The starting design is a nanobody that sits against the 10 kDa chaperonin of Actinomycetota, using its CDR loops and one face of its framework. Both chains are numbered sequentially, with no antibody numbering scheme.

Target: MLRPLFDQVVIKELEPDRMRKSGLLVPQGTHDLPPNEGIVLAVGDGPPDLPDFKMPVAPGDHVVFPRSAGVWVEIEDERLLVCRVREILGIIEPVRPPDEDAG

Starting nanobody: QVQLVESGGGSVQAGGSLRLSCAASGYTDSIDFIAWFRQAPGKGDERVAVILTKTDQKNYADSVKGRFTISQDNAKNTVYLQMNSLKPEDTALYYCASMDIKRYPNLWGNWGQGTQVTVSS

A model of the two together, with the target as the first chain:
């Protein structure tokens, strides 16, 4: 487990799911690039010299980041991104499915 | 597949307390996060608390920090939201959701039906 300092954030990169479409495997050799998306695992306390600063992301957020963001580290065989919060481009909001009352 | 069922909602006067439960069943070993969301009338969804189930790390929205506590009982596959010092602004439909990071793009793939919390002044 990695605890980020200051305004840094730990992100788990999302991997493309080759079975995502129709449940069938996508053939090898496609030009599928990994998405520049991840899940925030941990968030620093913010810069200590800016007490009014609120970190704009939280654990569980689905974020978009550029490939050039931060530093990649491997912790216990997990590849994690550590970057400054300012390098995050946006948050993809969750969507609750509308069909919850069938019964 | 994972199913989530909330319970513990109700009506309470301001300053009171309630404890919500989110019982998980099915393939619960796949869950990476459980979160409590709330939706007040005419407002969008707000995530009020989240727990990383495998590490017990927790995070809270500023609006509830210090008053709400998320916790888990792994033996019961249940996540709790202890809500103290309730305010009328906390009135909402509360519901839980689970995330499995490997289920991208359907990350928050399981949602409960919700339990109503009403706080009167």
């Amino acid at each position: 487990m990695l605890r980020p300092l200051f305004d840094q954030v730990v992100i788990k990169e999302l991997e493309p799911d080759r079975m995502r479409k129709s449940g069938l495997l996508v053939p090898q050799g496609t030009h599928d690039l990994p998405p520049n998306e991840g899940i925030v695992l941990a968030v620093g306390d913010g810069p200590p010299d800016l007490p009014d600063f609120k970190m704009p992301v939280a654990p569980g957020d689905h974020v978009v980041f550029p490939r050039s963001a931060g530093v990649w580290v491997e912790i216990e065989d997990e590849r994690l991104l550590v970057c400054r919060v300012r390098e995050i481009l946006g948050i993809i909001e969750p969507v609750r499915p509308p069909d919850e009352d069938a019964g | 597949q994972v199913q989530l069922v909330e319970s513990g909602g109700g009506s309470v006067q301001a300053g009171g307390s309630l404890r919500l439960s989110c019982a998980a069943s099915g393939y619960t070993d796949s869950i990476d996060f459980i979160a409590w969301f709330r939706q007040a009338p005419g407002k969008g969804d707000e995530r009020v608390a989240v727990i990383l189930t495998k590490t017990d790390q927790k995070n809270y929205a500023d609006s509830v920090k210090g008053r709400f506590t998320i916790s888990q009982d792994n033996a019961k596959n249940t996540v709790y939201l202890q809500m103290n010092s309730l305010k009328p602004e906390d009135t909402a439909l509360y519901y839980c959701a689970s995330m499995d990071i490997k289920r991208y793009p359907n990350l928050w793939g399981n949602w409960g039906q919700g339990t109503q919390v009403t706080v009167s002044s």

The binder's Phe33, in CDR1, lies over the target's Ile39, Leu41, Pro59 and Gly60, while CDR3 covers Leu14, Glu37, Ile39, His62 and Pro94. In the framework, Arg47 and Asp62 form salt bridges with the target's Asp61 and Lys54, and Phe37, Gln39, Tyr95 and Trp111 meet its loop from Pro94 to Pro97.

All structures and binding outcomes here are computed predictions, not measurements. Each round mutates the incumbent, the best design so far, and is judged against it.

## Round 1

Tyr104Arg + Leu107Pro alters CDR3. Tyr104 touches the target's Leu14 and His62 and hydrogen-bonds to Glu37; Leu107 rests on Leu14, Ile39 and His62. The pair is predicted to be tolerated, with little change, and the incumbent stays.

Arg104 keeps Leu14 and bonds to the Glu15 backbone, while Pro107 retains the leucine's partners. The binder's Trp108 gains a hydrogen bond to the Gly60 backbone, and Trp111 reaches Val95. These gains may simply offset the tyrosine's lost contacts.

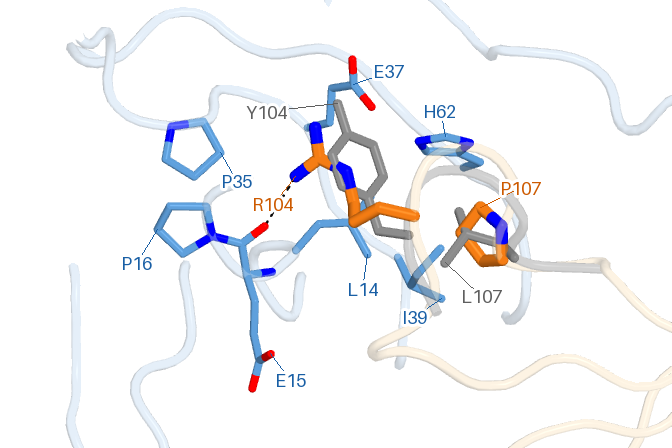
Tyr104Arg + Leu107Pro near the target's Leu14, Glu37 and His62, with old side chains gray, new ones orange and target residues blue. Throughout, dashed lines are the polar contacts of just the one model drawn; some don't hold up in repeat predictions, and the text doesn't count them.

## Round 2

Gln57Ser + Lys58Pro + Tyr104Arg + Leu107Pro combines the same CDR3 pair with mutations in CDR2, where Gln57 touches the target's Met1 and Lys58 has no lasting contact. Predicted binding is stronger, and this variant becomes the incumbent.

The contacts gained in round 1 recur, and Arg104 now also touches Asp17 and forms a salt bridge with Glu37. The CDR2 pair is all that separates the two rounds, yet neither Ser57 nor Pro58 steadily touches the target. Its effect may be indirect, perhaps through proline restricting the backbone.

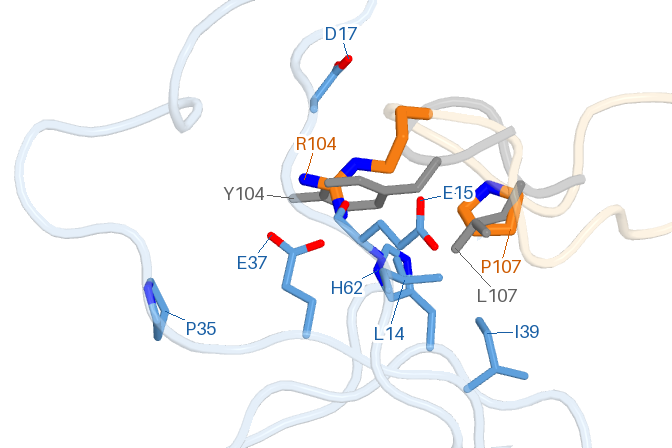
Tyr104Arg + Leu107Pro with the target's Leu14, Glu15, Asp17, Glu37, Ile39 and His62.

## Round 3

In Thr55Trp + Asn59Trp + Met99Phe + Asn106Leu, the outgoing Thr55 touches the target's Met1, Asn59 touches Pro59, and Met99 lies against Ile39 and Gly60. Asn106 has no steady partner. The variant underperforms badly in silico.

Trp55 adds Glu76 and Glu78, Trp59 adds Ala58, Phe99 keeps the methionine's partners, and Leu106 grazes Val95. However, framework contacts with the target's Lys54, Pro94 and Arg96 are lost, suggesting that the added bulk disturbs how the nanobody sits.

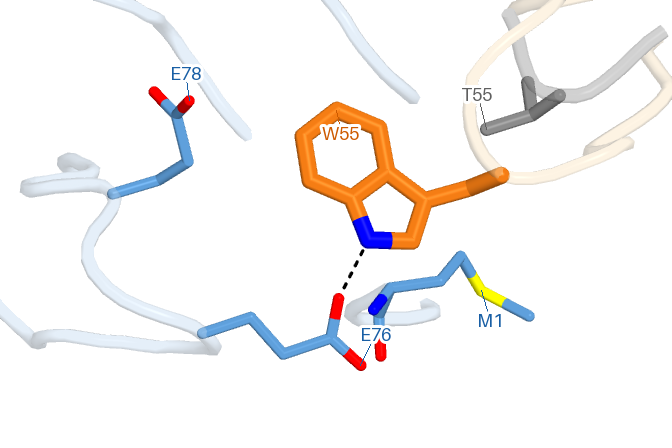
Thr55Trp beside the target's Met1, Glu76 and Glu78.

## Round 4

Phe33Asn + Arg104Lys replaces the ring over the target's Ile39, Leu41, Pro59 and Gly60, and the arginine paired with Glu37. The mutations are predicted to be severely damaging.

No reliable binding arrangement emerges, so new contacts cannot be read. Asparagine offers little nonpolar surface and lysine fewer hydrogen-bond donors than arginine; either could matter.

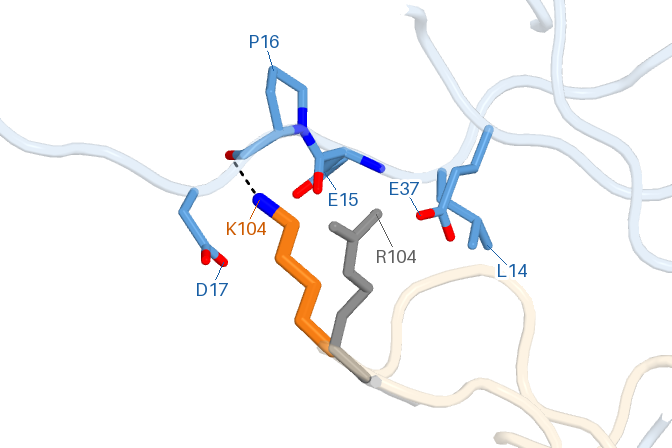
Arg104Lys with the target's Leu14, Glu15, Asp17 and Glu37.

## Round 5

Val50Gly + Thr55Phe changes CDR2, where Val50 brushes the target's Pro59 and Thr55 meets Met1. The modelled interaction gets much weaker.

Phe55 still meets only Met1, Gly50 makes no steady contact, and the binder's Met99 loses Gly60. These small differences hardly explain the drop, though removing the valine may loosen the nanobody's own packing.

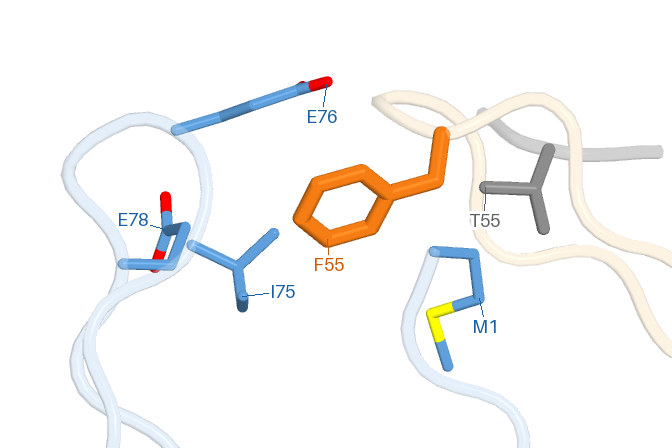
Thr55Phe near the target's Met1, Ile75, Glu76 and Glu78.

## Round 6

Met99Val + Pro107Tyr exchanges two CDR3 residues that share the target's Ile39; Met99 also touches Gly60, and Pro107 touches Leu14 and His62. This is predicted to impair binding sharply.

Val99 loses its hold on the target, probably because it is too short. Tyr107 keeps the proline's partners, but Arg104 loses its salt bridge and Trp111 leaves Val95, hinting at a less well-placed loop.

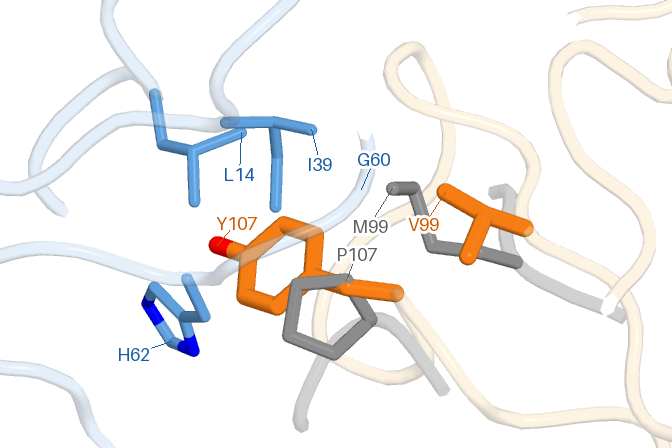
Pro107Tyr + Met99Val around the target's Leu14, Ile39, Gly60 and His62.

## Round 7

Arg104Gly + Pro107Leu removes the side chain that reaches the target's Leu14, Glu15, Asp17 and Glu37, and restores leucine where proline meets Leu14, Ile39 and His62. Predicted binding is weaker.

Gly104 has no stable contact, while Leu107 keeps the same neighbors. Trp108 lets go of Gly60 and Trp111 of Val95, although the binder's Asp45 gains a salt bridge to Arg96. Both mutations give the backbone more freedom, which may compound the loss of the arginine's contacts.

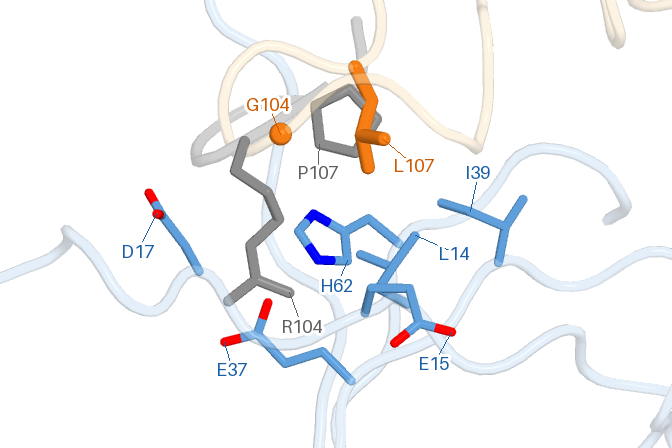
Pro107Leu + Arg104Gly with the target's Leu14, Glu15, Asp17, Glu37, Ile39 and His62.

## Round 8

Phe33Leu + Met99Ala + Ile101Tyr + Pro105Val changes three residues gathered around the target's Ile39, including Ile101, which also touches Lys12. The fourth, Pro105, only skims His62. The combination underperforms the incumbent in silico.

Leu33 retains only Ile39, Ala99 loses contact, and Val105 remains marginal. Tyr101 adds Leu41 and a backbone hydrogen bond with Glu15, but Arg104 gives up Leu14 and the Glu37 salt bridge. The new contacts apparently cannot repay those losses.

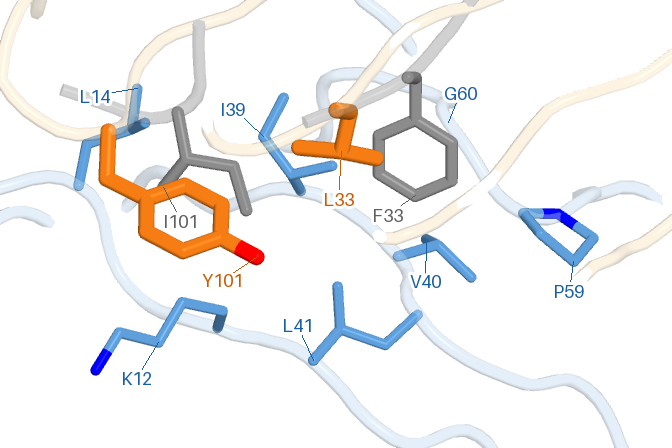
Ile101Tyr + Phe33Leu near the target's Lys12, Ile39, Leu41, Pro59 and Gly60.

## Round 9

Phe33Gly + Leu52Met removes the ring from the Ile39 patch and replaces a CDR2 leucine lightly touching the target's Met1 and Leu41. The modelled interaction gets weaker.

Gly33 makes no lasting contact, and Met52 takes over Pro59 and Gly60. The methionine probably fills the vacancy only in part, and Arg47 also loses its hydrogen bond to the Pro59 backbone.

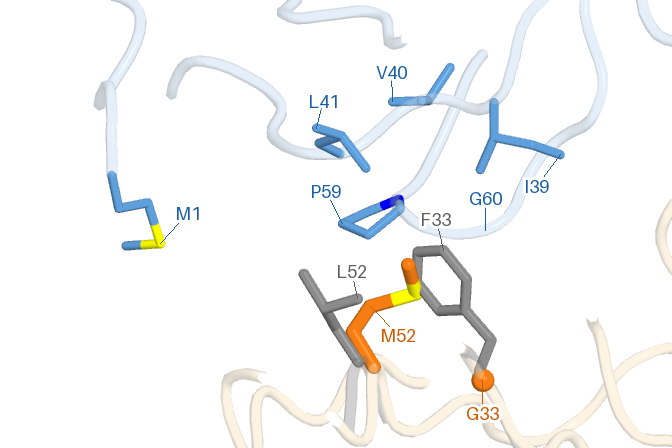
Phe33Gly + Leu52Met over the target's Ile39, Leu41, Pro59 and Gly60.

## Round 10

Phe33Asp + Val50Met + Asn59Ile + Pro107Trp alters three residues bordering the target's Pro59, plus the proline against Leu14, Ile39 and His62. Predicted binding is far weaker.

The nanobody shifts. Met50 reaches Ile39, Ile59 touches Pro59 and Gly60, and Trp107 trades Ile39 for Glu37. Asp33 finds no steady partner, and the salt bridge to the target's Lys54 breaks. A carboxylate likely suits the nonpolar patch poorly, though the tryptophan's bulk could also contribute.

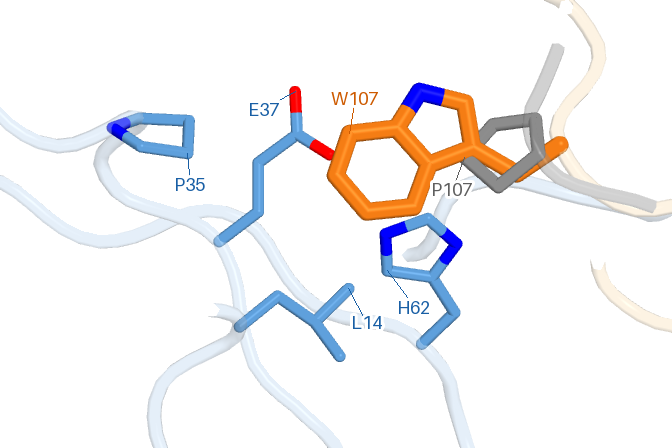
Pro107Trp near the target's Leu14, Glu37 and His62, with the old binder laid onto the new pose.

## Round 11

Leu52Met + Trp108Gln pairs a mutation near the target's Met1 and Leu41 with one at the tryptophan that spans Gly60 and Pro94 and bonds to the Gly60 backbone. The result is predicted to be highly damaging.

Met52 settles against Leu41, while Gln108 merely grazes Pro94. Losing the indole, which supplies both a broad surface and a hydrogen-bond donor, is the likelier cause, although it is not tested alone.

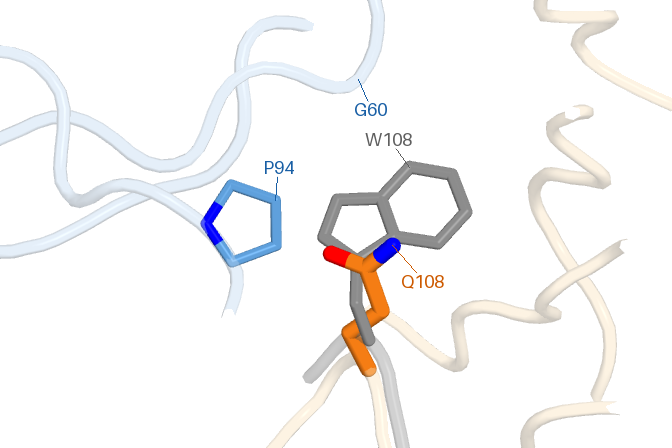
Trp108Gln beside the target's Gly60 and Pro94.

## Round 12

Met99Leu + Pro105Asp returns to CDR3, where Met99 contacts the target's Ile39 and Gly60 and Pro105 skims His62. The pair is predicted to improve binding, and the variant becomes the incumbent.

Leu99 keeps Ile39, Asp105 has no steady partner, and Arg104 gains Pro16. Leucine may supply the reach that valine and alanine lack with less flexibility than methionine, but the contacts do not clearly explain the gain or show which mutation provides it.

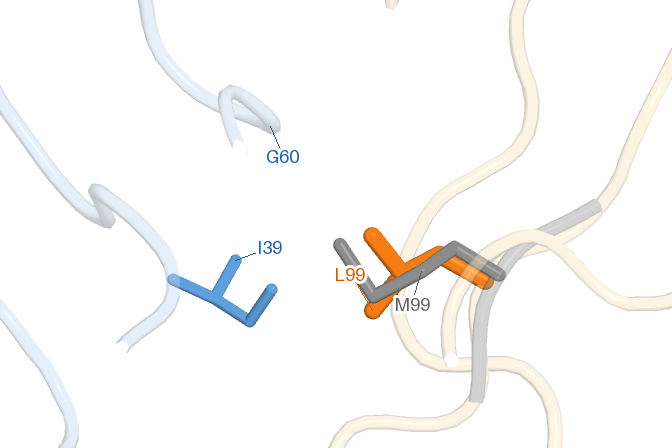
Met99Leu next to the target's Ile39 and Gly60.

## Round 13

Asp29Ser + Thr53Ile changes residues in CDR1 and CDR2 that have no regular contact with the target. Predicted binding is essentially unchanged, and the incumbent is retained.

Neither replacement engages the target, which probably explains the tolerance.

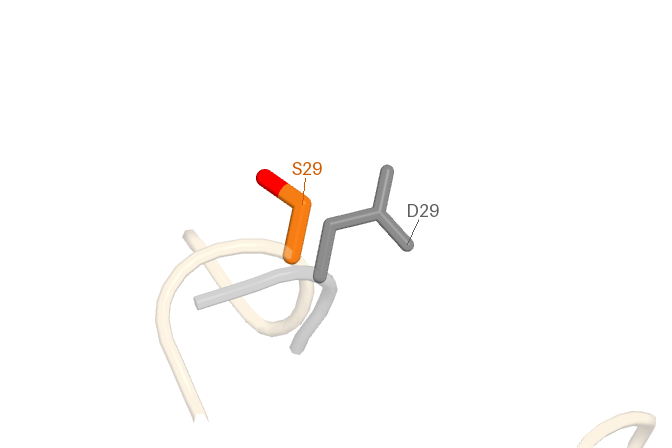
Asp29Ser, with no target residue close enough to be drawn.

## Round 14

Phe33Leu + Leu52Thr shrinks both the ring on the Ile39 patch and the leucine at the edge of the target's Met1 and Leu41. The modelled interaction weakens greatly.

Leu33 only brushes Ile39 and Gly60, and Thr52 scarcely reaches Leu41. The framework gains polar bonds to Arg96, but these seemingly cannot make up for leaving the nonpolar patch poorly covered.

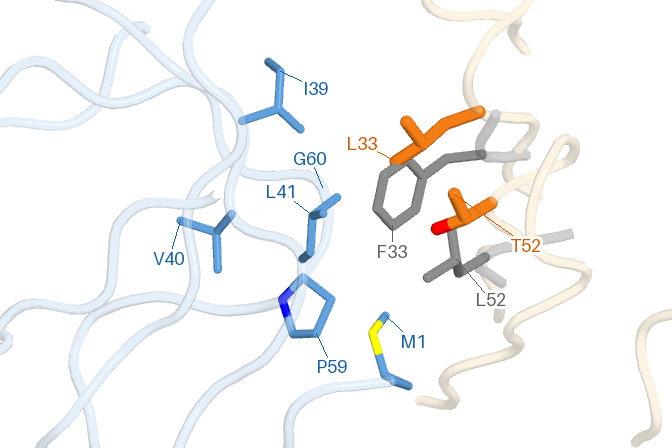
Phe33Leu + Leu52Thr with the target's Met1, Ile39, Leu41, Pro59 and Gly60.

## Round 15

Phe33Asn + Val50Asn + Thr55Gln + Arg104Lys joins the round 4 pair to mutations at residues near the target's Pro59 and Met1. The outgoing Arg104 now touches Leu14, Pro16 and Glu37. The set is predicted to impair binding.

The pose moves. Asn33 and Asn50 bond to the backbones of Gly60 and Pro59, respectively, while Trp108 and Arg47 lose their bonds to those residues. Gln55 keeps Met1, and Lys104 forms no salt bridge with Glu37. The new hydrogen bonds appear only to replace old ones, leaving other losses uncompensated.

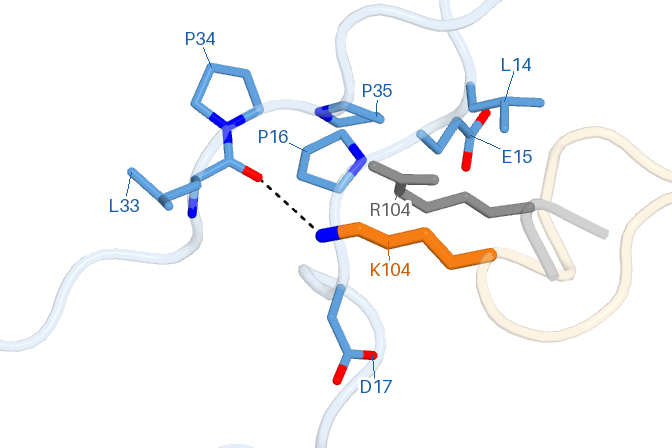
Arg104Lys near the target's Leu14, Glu15, Pro16 and Asp17.

## Round 16

Phe33His + Val50Met + Thr55Ile + Ile101Asp changes both Phe33 and Ile101 at the target's Ile39, along with the residues near Pro59 and Met1. The variant falls far short of the incumbent in silico.

Its placement is too uncertain for contacts to be assigned. Surrounding Ile39 with a polar ring and a carboxylate is a plausible cause.

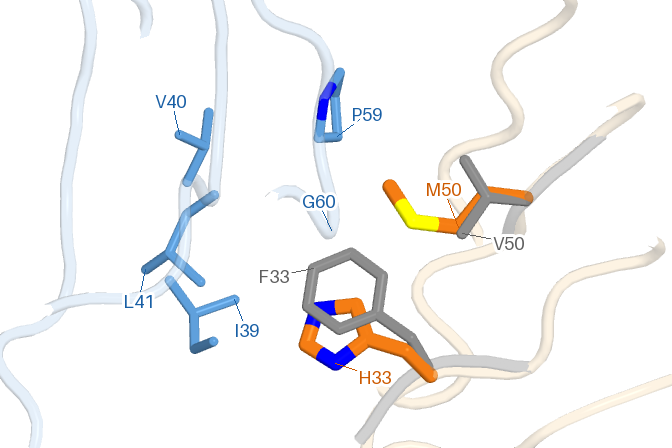
Phe33His + Val50Met near the target's Ile39, Leu41, Pro59 and Gly60, with the variant laid onto the earlier design's pose.

## What the target asks of a binder

The best design comes from round 12 and carries Gln57Ser + Lys58Pro + Met99Leu + Tyr104Arg + Pro105Asp + Leu107Pro. Its interface is confidently modelled, and its predicted binding is far stronger than that of the starting design.

Final nanobody: QVQLVESGGGSVQAGGSLRLSCAASGYTDSIDFIAWFRQAPGKGDERVAVILTKTDSPNYADSVKGRFTISQDNAKNTVYLQMNSLKPEDTALYYCASLDIKRRDNPWGNWGQGTQVTVSS

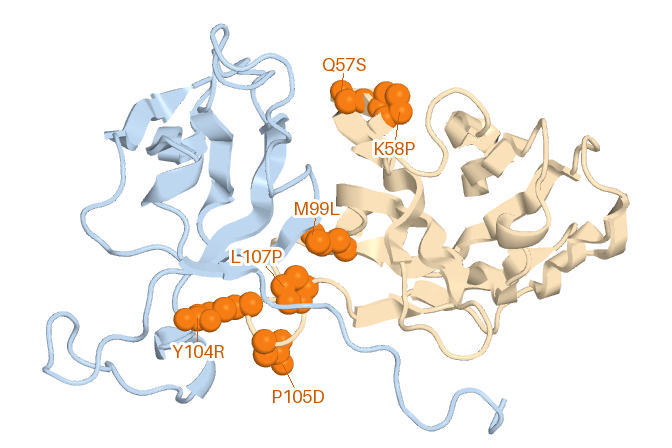
The final complex, with the target pale blue, the binder pale orange and side chains that differ from the start as orange spheres.

The predictions favor nonpolar cover around the target's Ile39: phenylalanine at binder position 33, leucine at 99, isoleucine at 101 and proline at 107. Every variant lacking Phe33 fares worse, though each carries other mutations too. They also favor arginine at 104, reaching Glu37, and tryptophan at 108, linking the Gly60 backbone to Pro94. Ser57, Pro58 and Asp105 accompany the predicted gains without steadily touching the target.

The framework contacts persist untested by mutation: Arg47 and Asp62 pair with the target's Asp61 and Lys54, while Phe37, Gln39, Tyr95 and Trp111 hold the loop around Arg96.

The predictions disfavor combinations that put small or polar residues at 33, short ones at 99, glycine or lysine at 104, glutamine at 108, or aromatic bulk at 55 and 107. Extra contacts at the rim seem to be worth little when the central patch is left uncovered.